User: Here is the target, a ribonuclease H from Nothobranchius, possibly a single domain of it: MGLAACQHCSDDAIASVPPPSPPQTLLNHNHHYYDQSVCADLPTVYVDGSAFRHGPAPGAGVGVVWVDGDRRESQCYSLGERTSQFAEVAGIVIVLRGARDRGFRKLVICTDSDYTRLSFLCHLPSWKSNGFQTANRKPVKHEALFRACDILMTALDMHVYWRKVKGHSCAPSPEKELNDPGLF

And here is the starting nanobody: QVQLVESGGGLVQPGGSLRLSCAASGFTSKIKRMAWFRQAPGKEREGVSWLSFYDDSTTYVDSVKDRFTISRHNANNTVYLQMNMLKPEDTAIYYCAATKYFAAILTNSKDAYWGQGTQVTVSS

Structure prediction before any mutation:
Amino acid sequence: MGLAACQHCSDDAIASVPPPSPPQTLLNHNHHYYDQSVCADLPTVYVDGSAFRHGPAPGAGVGVVWVDGDRRESQCYSLGERTSQFAEVAGIVIVLRGARDRGFRKLVICTDSDYTRLSFLCHLPSWKSNGFQTANRKPVKHEALFRACDILMTALDMHVYWRKVKGHSCAPSPEKELNDPGLF
Amino acid sequence: QVQLVESGGGLVQPGGSLRLSCAASGFTSKIKRMAWFRQAPGKEREGVSWLSFYDDSTTYVDSVKDRFTISRHNANNTVYLQMNMLKPEDTAIYYCAATKYFAAILTNSKDAYWGQGTQVTVSS
């Protein structure tokens, strides 16, 4: 675990949104900060990954709400017993596959997860250049999930605009099971 | 309310080309996707090509890929279908469709506005 070496894992350090980085050698082609002027006419999805480690039904899940004009389409996915951070990143895999299936090449992802949002916005370019290693030369936590997202977005030239929001309320449920054993 | 008017159909020999036009009018500012469908005699209506207005992406059914091109005129409400290397099996009534939803595939007629169609006949 690289929590002390990984700046994006600190809730207090992540609470404020850093300004966009000006020109840099490791530009992030597929991931963008929210921009009202661009995002007003893009499809939007809310995603919330969470875990319940104590109580009568421990487990993790993902809630997804697709927003399409006056239409809302909701799904809930069960992940079994996983951490909340796993659920948060797995939620992005689910959403990107959903965007592929809907033919979206640009979309707004609304999440309350600074861990997920800042991992893609701030750390992914560095991880791609160093083989997904932390500062302590250990594999990035959930590397396989981040790689799955990057492979999909790169193959389709998909663009995500990240919006920080408060979580929505689609609690984990048995309505759907994520059916991709190769990634989890 | 959106109205769609197709034009540009006609009779053409195999190997020829036609360009269809679809002009949209009414409350067109909310259109998110437009598409071309076709219906041959005795067959179900099938999708041909789709254009998403929000990112300009295009999709084609395999049977017309590399022969047909969907496009739109910049900043207007007209969508075109350039049809090249036409074959007799392309003979059909071609319909324009539009939807106000990002996720609509335009296979559900309840979610779409439809034109009246234009006949394309490919025959020697």

Where does it sit?

Advisor: The target's site spans loop residues Asp41 to Pro43, a strand and turn from Asp68 to Arg71, and a helix end leading into a loop and strand, Arg100 to Lys106. Numbering is sequential along each chain, with no antibody scheme. All structures and binding changes here are computed, and none is confirmed by measurement.

User: Take Y54H/D111R. In the binder's CDR2, Tyr54 lies against target Leu42, Pro43 and Phe104 and hydrogen-bonds to the target's Gly103 backbone. In CDR3, Asp111 forms a salt bridge with target Arg71. Would this variant be expected to bind less well than the starting design?

Advisor: Yes, weaker binding is predicted, with no reliable pose. Histidine offers less hydrophobic surface, and arginine could repel target Arg71; either may be responsible.

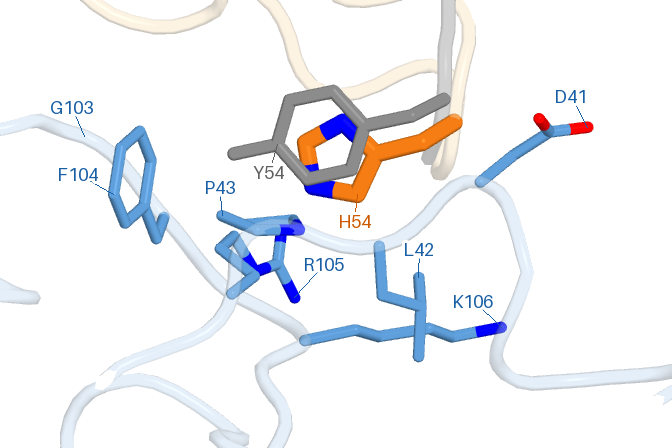
Y54H near target Leu42, Pro43 and Phe104, with the old side chain gray, the new one orange and target residues blue. These views use one predicted model apiece and draw its polar contacts as dashes; a bond that most other predictions lack is treated as absent in the text.

User: True or false: Y54D/D111W, at the same positions, is predicted to bind less tightly than the starting design.

Advisor: True, by a large margin, and its placement is uncertain. Aspartate probably suits the hydrophobic patch poorly, while tryptophan cannot form a salt bridge.

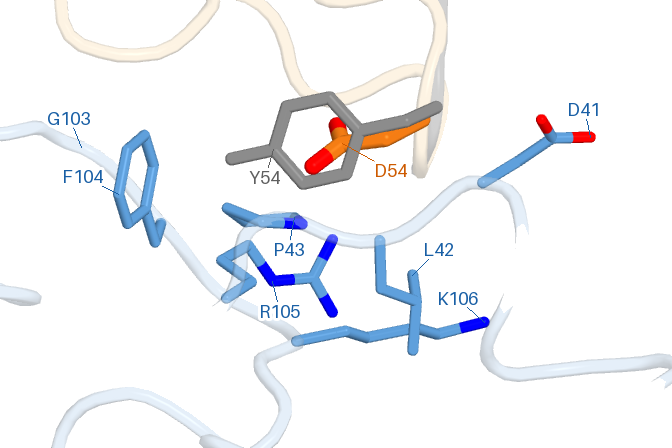
Y54D laid onto the earlier pose, near target Leu42, Pro43 and Phe104.

User: Y54I/Y101E/A104W also changes binder Tyr101, which rests against target Asp68 and Arg71 and hydrogen-bonds to Asp70, and binder Ala104, which has no steady contact. How is it expected to fare?

Advisor: Much worse, with no dependable pose. Two contacting rings go at once, and glutamate may be repelled by the target's aspartates, but the effects cannot be separated.

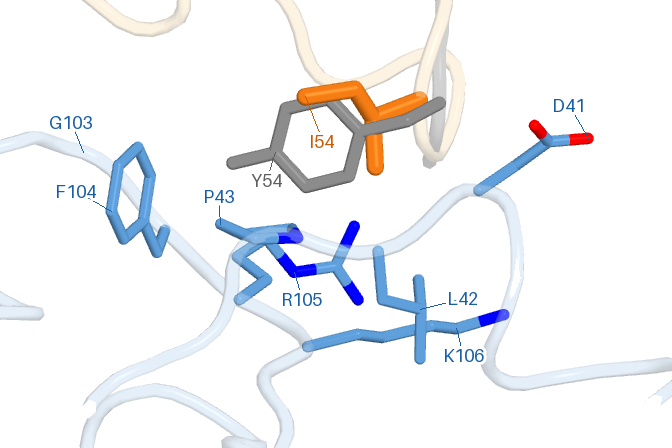
Y54I laid onto the earlier pose, near target Leu42, Pro43 and Phe104.

User: In T28P/A103Y, binder Thr28 in CDR1 has no steady contact, and binder Ala103 makes a backbone hydrogen bond to target Asp68. Would this variant be expected to bind less well?

Advisor: No, better binding is predicted, so this becomes the best design so far. The pose shifts. Binder Tyr103 keeps that bond, adds another from its backbone to target Arg71, and leans on target Arg102 and Phe104. Binder Lys30 gains a salt bridge with target Asp41. The added contacts plausibly help, though Pro28 could contribute without touching the target.

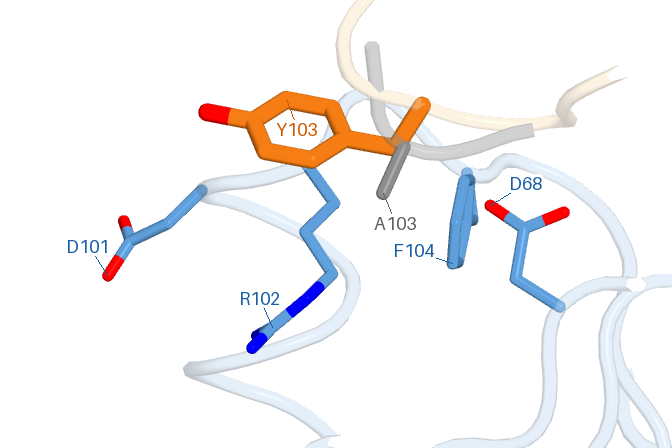
A103Y with target Asp68, Arg102 and Phe104.

User: F102I/Y103A reverts that tyrosine and replaces binder Phe102, which nestles among target Asp41, Leu42, Pro43, Asp68 and Phe104, its backbone bonded to Asp68. True or false: predicted binding is weaker than for the best design so far.

Advisor: True, it is predicted to be far weaker, and no convincing pose emerges. Losing two neighboring rings probably strips away much of CDR3's contact surface.

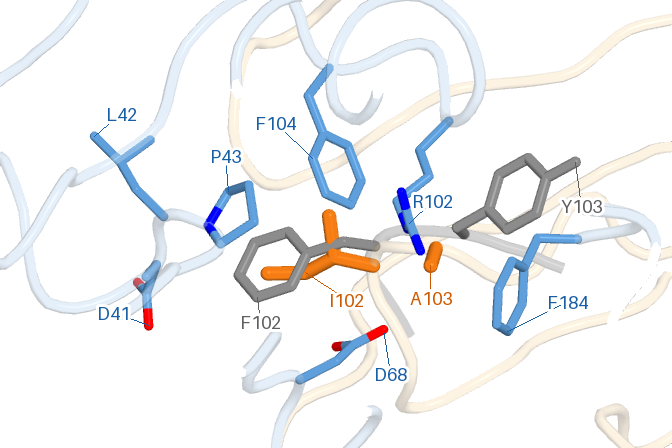
F102I/Y103A with target Leu42, Pro43, Asp68, Arg102 and Phe104.

User: How does F102I alone fare in the predictions?

Advisor: Much worse, again without a trustworthy pose, so this replacement is damaging by itself. Isoleucine is hydrophobic, but its shorter, branched shape probably cannot fill the space the ring occupies.

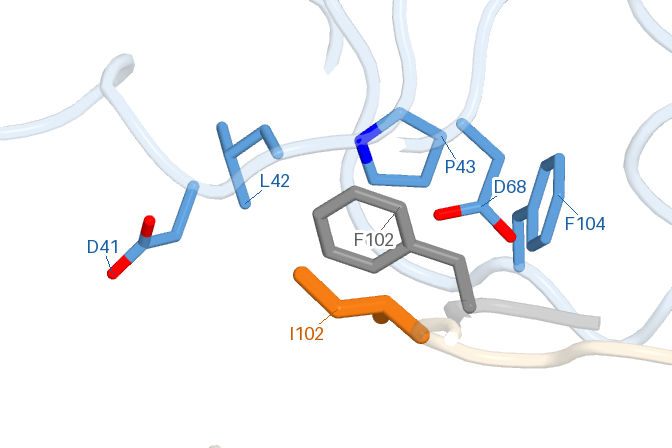
F102I with target Asp41, Leu42, Pro43, Asp68 and Phe104.

User: S57G/Y103F changes binder Ser57, which grazes target Gly103 and Arg105, and takes the hydroxyl off binder Tyr103, beside target Arg102 and Phe104. Would it be expected to bind less well?

Advisor: Yes, weaker binding is expected. The pose shifts, and Gly57 has no steady contact. Binder Phe103 touches target Asp68, Glu73, Arg102 and Phe104, but loses the backbone bond to Arg71. That loss or a more flexible CDR2 could be the cause.

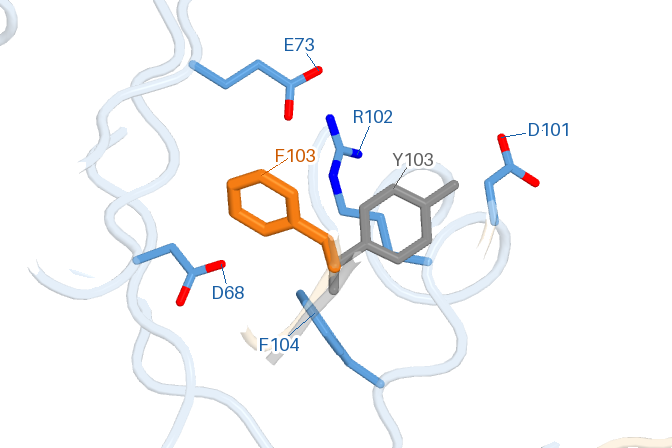
Y103F with target Asp68, Glu73, Arg102 and Phe104.

User: K30V replaces the binder lysine that pairs with target Asp41. True or false: it is predicted to bind less tightly.

Advisor: True, and the pose becomes uncertain. Valine is short and uncharged, so the result suggests that the salt bridge helps hold CDR1 against this acidic spot.

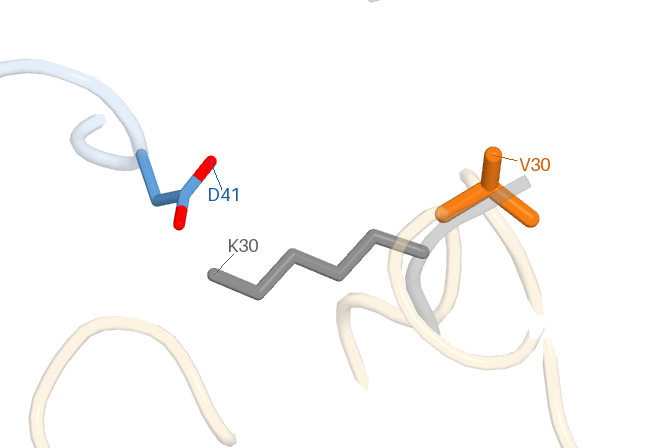
K30V with target Asp41.

User: P28T/D55L reverts the noncontacting proline and replaces binder Asp55, which hydrogen-bonds to the target's Arg105 backbone and touches Lys106. What is the forecast?

Advisor: It is expected to fare worse. Leu55 only rests against target Arg105, Thr28 makes no steady contact, and the shifted pose loses binder Lys30's salt bridge. Leucine's side chain cannot hydrogen-bond, which may matter, but so may the reversion.

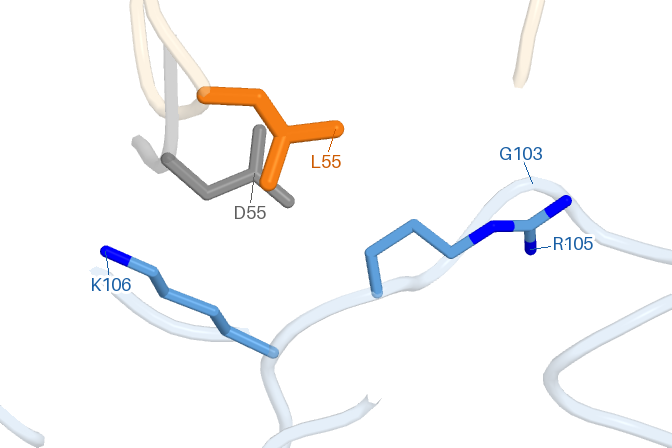
D55L with target Gly103, Arg105 and Lys106.

User: Y101I replaces the binder tyrosine that contacts target Asp68, Asp70 and Arg71. Would this variant be expected to bind less well?

Advisor: Yes, much weaker binding is predicted, with no reliable placement. Isoleucine lacks the hydroxyl for target Asp70, and branching next to the backbone may fit this turn badly.

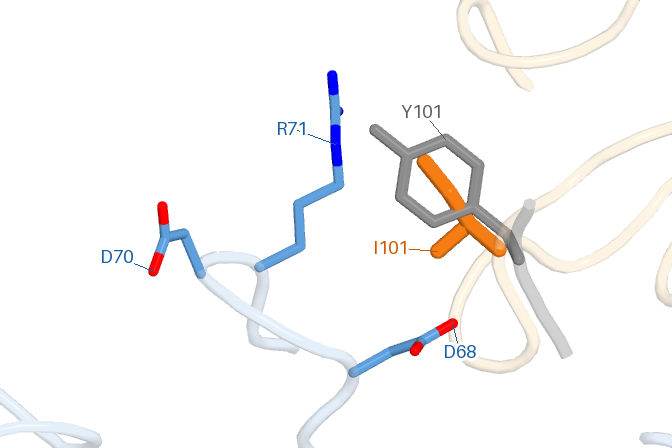
Y101I with target Asp68, Asp70 and Arg71.

User: True or false: F102L, replacing the binder ring beside target Leu42, Pro43 and Phe104, is predicted to weaken binding.

Advisor: True, greatly, and no credible pose is found. Leucine and isoleucine both falling short suggests that this patch needs a broad, flat ring.

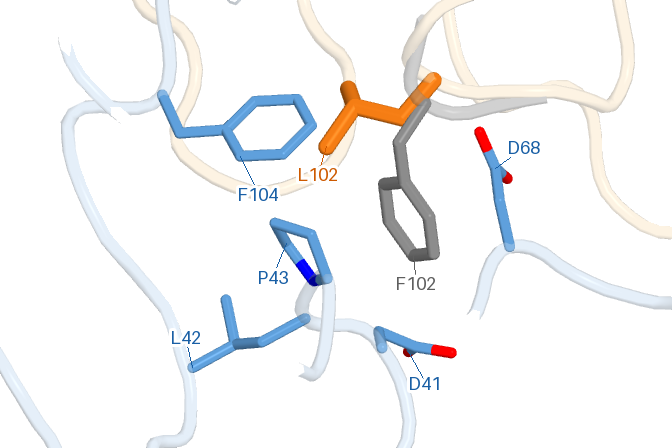
F102L laid onto the earlier pose, with target Leu42, Pro43, Asp68 and Phe104.

User: A104F replaces a binder alanine that now just brushes target Arg71. How is it expected to fare?

Advisor: Much better, making it the best design so far. Yet the new phenylalanine has no steady target contact. Elsewhere, binder Lys32 gains a salt bridge with target Asp68, and binder Arg33 hydrogen-bonds to the backbones of target Arg102 and Gly103, while binder Tyr103 loses its bond to Asp68. The ring may act indirectly, by settling the binder's loops.

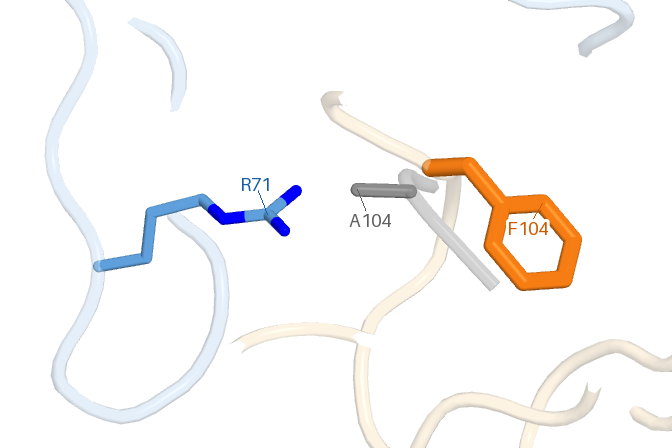
A104F with target Arg71.

User: Consider Y103G/I105R. Binder Tyr103 now hydrogen-bonds to target Glu73 and, through its backbone, Arg71, while lying against target Arg102 and Phe104. Binder Ile105 touches target Arg71. Would this variant be expected to bind less well?

Advisor: Yes, far weaker binding is expected. The pose shifts, binder Gly103 makes only a backbone bond to target Asp68, and binder Arg105 has no steady contact. Binder Lys32 loses its salt bridge too. These losses together probably account for the drop.

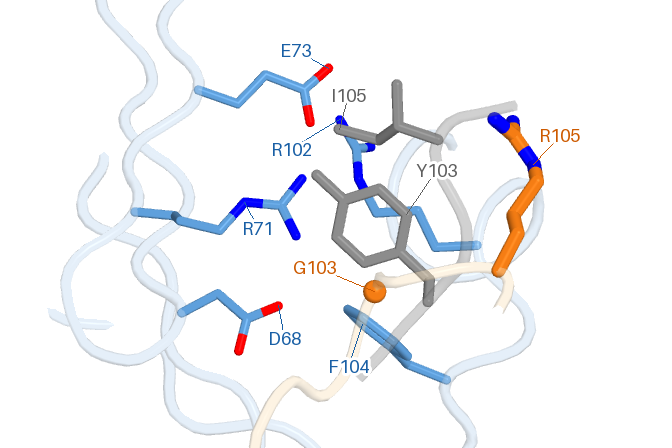
Y103G/I105R with target Asp68, Arg71, Glu73, Arg102 and Phe104.

User: True or false: Y103G alone is predicted to bind less tightly than the best design so far.

Advisor: True, it is predicted to bind far less tightly. Again the glycine bonds only to target Asp68, and binder Lys32's salt bridge disappears. In this setting, nothing seems to make up for the tyrosine's contacts.

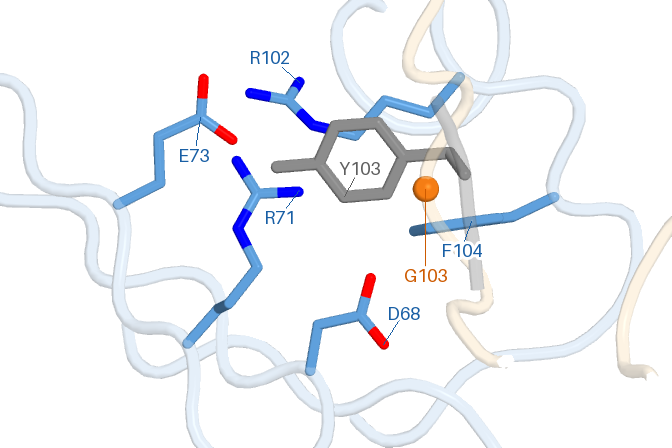
Y103G with target Asp68, Arg71, Glu73, Arg102 and Phe104.

User: S57F/Y101L/F102Y changes binder Ser57, now against target Arg105, binder Tyr101 at the Asp68 to Arg71 turn, and binder Phe102 in the hydrophobic patch. How does it fare in the predictions?

Advisor: Worse. Binder Phe57 touches target Gly103 and Arg105. Binder Tyr102 keeps the ring's contacts and adds hydrogen bonds to the backbones of target Asp41 and Leu42. However, binder Leu101, though still against target Asp68 and Arg71, cannot bond to Asp70, and binder Tyr103 loses its bond to Arg71. Those losses may outweigh the gains, but no single replacement can be blamed.

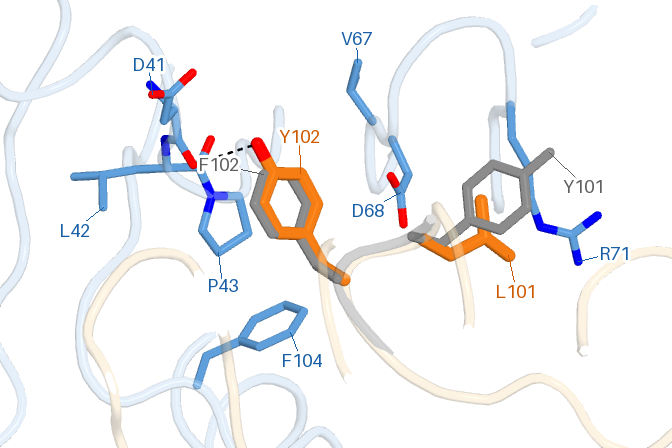
F102Y/Y101L with target Asp41, Leu42, Pro43, Asp68, Arg71 and Phe104.

User: Y103R/I105V replaces the binder tyrosine between target Glu73 and Arg102, and the binder isoleucine against target Arg71. Would it be expected to bind less well?

Advisor: Yes, much weaker binding is predicted. Val105 still touches target Arg71. Binder Arg103 makes backbone bonds to target Asp68 and Arg71 and a salt bridge with Glu73, but crowds the target's positive Arg102. Binder Asp55 and Asp111 gain contacts, while binder Lys32, Arg33 and Tyr54 lose some. Repulsion and those losses probably cancel any benefit.

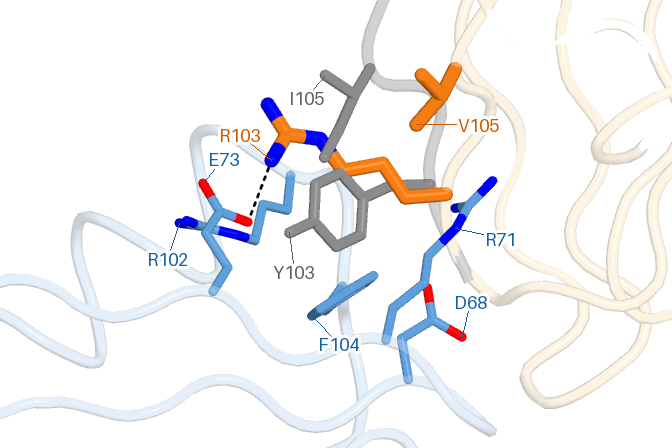
Y103R/I105V with target Arg71, Glu73, Arg102 and Phe104.

User: K32R/S52A/Y103G changes binder Lys32, paired with target Asp68, binder Ser52, which skims target Gly103, and binder Tyr103 again. True or false: it is predicted to bind less tightly.

Advisor: False; it is predicted to bind more tightly, and is carried forward. Binder Arg32 pairs with target Asp41, Ala52 has no steady contact, and binder Gly103 bonds to target Asp68. Binder Phe104 now touches target Asp101 and makes a backbone-to-backbone hydrogen bond with target Arg102. Binder Asp55 gains a bond to the target's Lys106 backbone, while binder Arg33 loses its bond to target Arg102 and Ile105 leaves target Arg71.

Since Y103G alone is strongly unfavorable, K32R, S52A or both evidently change its effect, perhaps by letting binder Phe104 take over the tyrosine's role at the helix end.

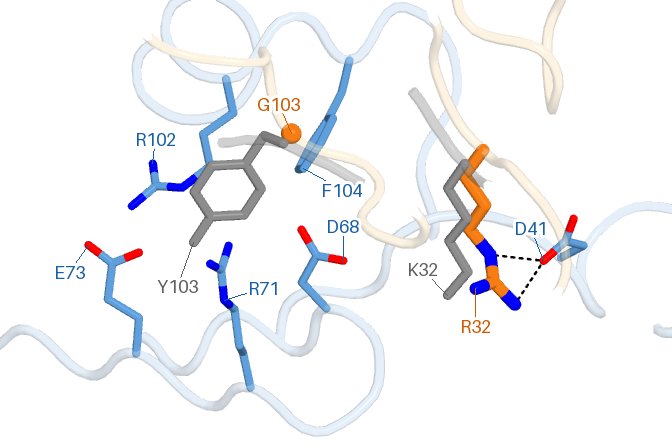
Y103G/K32R with target Asp41, Asp68, Arg71, Arg102 and Phe104.

User: Which design is best overall?

Advisor: That last variant, which differs from the start by T28P/K32R/S52A/A103G/A104F. Its modelled interface is confident, and it is predicted to bind far better than the starting design.

Its sequence is: QVQLVESGGGLVQPGGSLRLSCAASGFPSKIRRMAWFRQAPGKEREGVSWLAFYDDSTTYVDSVKDRFTISRHNANNTVYLQMNMLKPEDTAIYYCAATKYFGFILTNSKDAYWGQGTQVTVSS

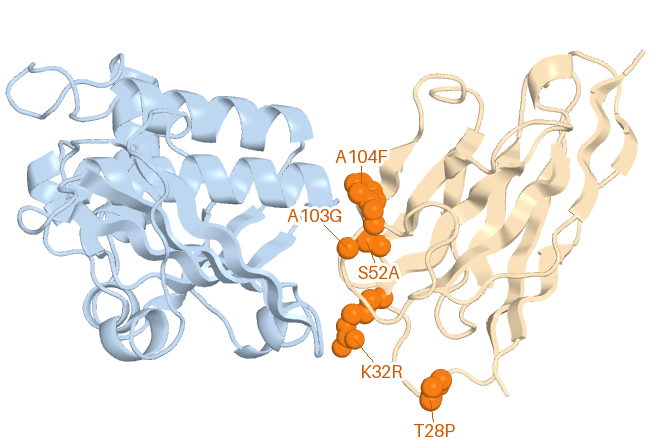
The final complex, with the target pale blue, the binder pale orange and side chains that differ from the start as orange spheres.

User: What does this target want from a binder?

Advisor: The predictions favor an aromatic core in the binder's CDR3: Phe102 against target Leu42, Pro43 and Phe104, Tyr101 across target Asp68 to Arg71, and Phe104 at the target's helix end. Binder position 103 depends on its surroundings, with glycine favored over tyrosine only alongside K32R/S52A.

Around that core, they favor positive side chains at binder positions 30 and 32 facing target Asp41, and binder Arg33 bonded to the target's backbone. They also favor keeping binder Tyr54 by target Pro43, Asp55 by target Lys106 and Asp111 by target Arg71, although these three are never replaced singly.

They disfavor aliphatic replacements for the binder's rings at 101 and 102, losing the charge at 30 and, less certainly, positive charges beside target Arg71 or Arg102.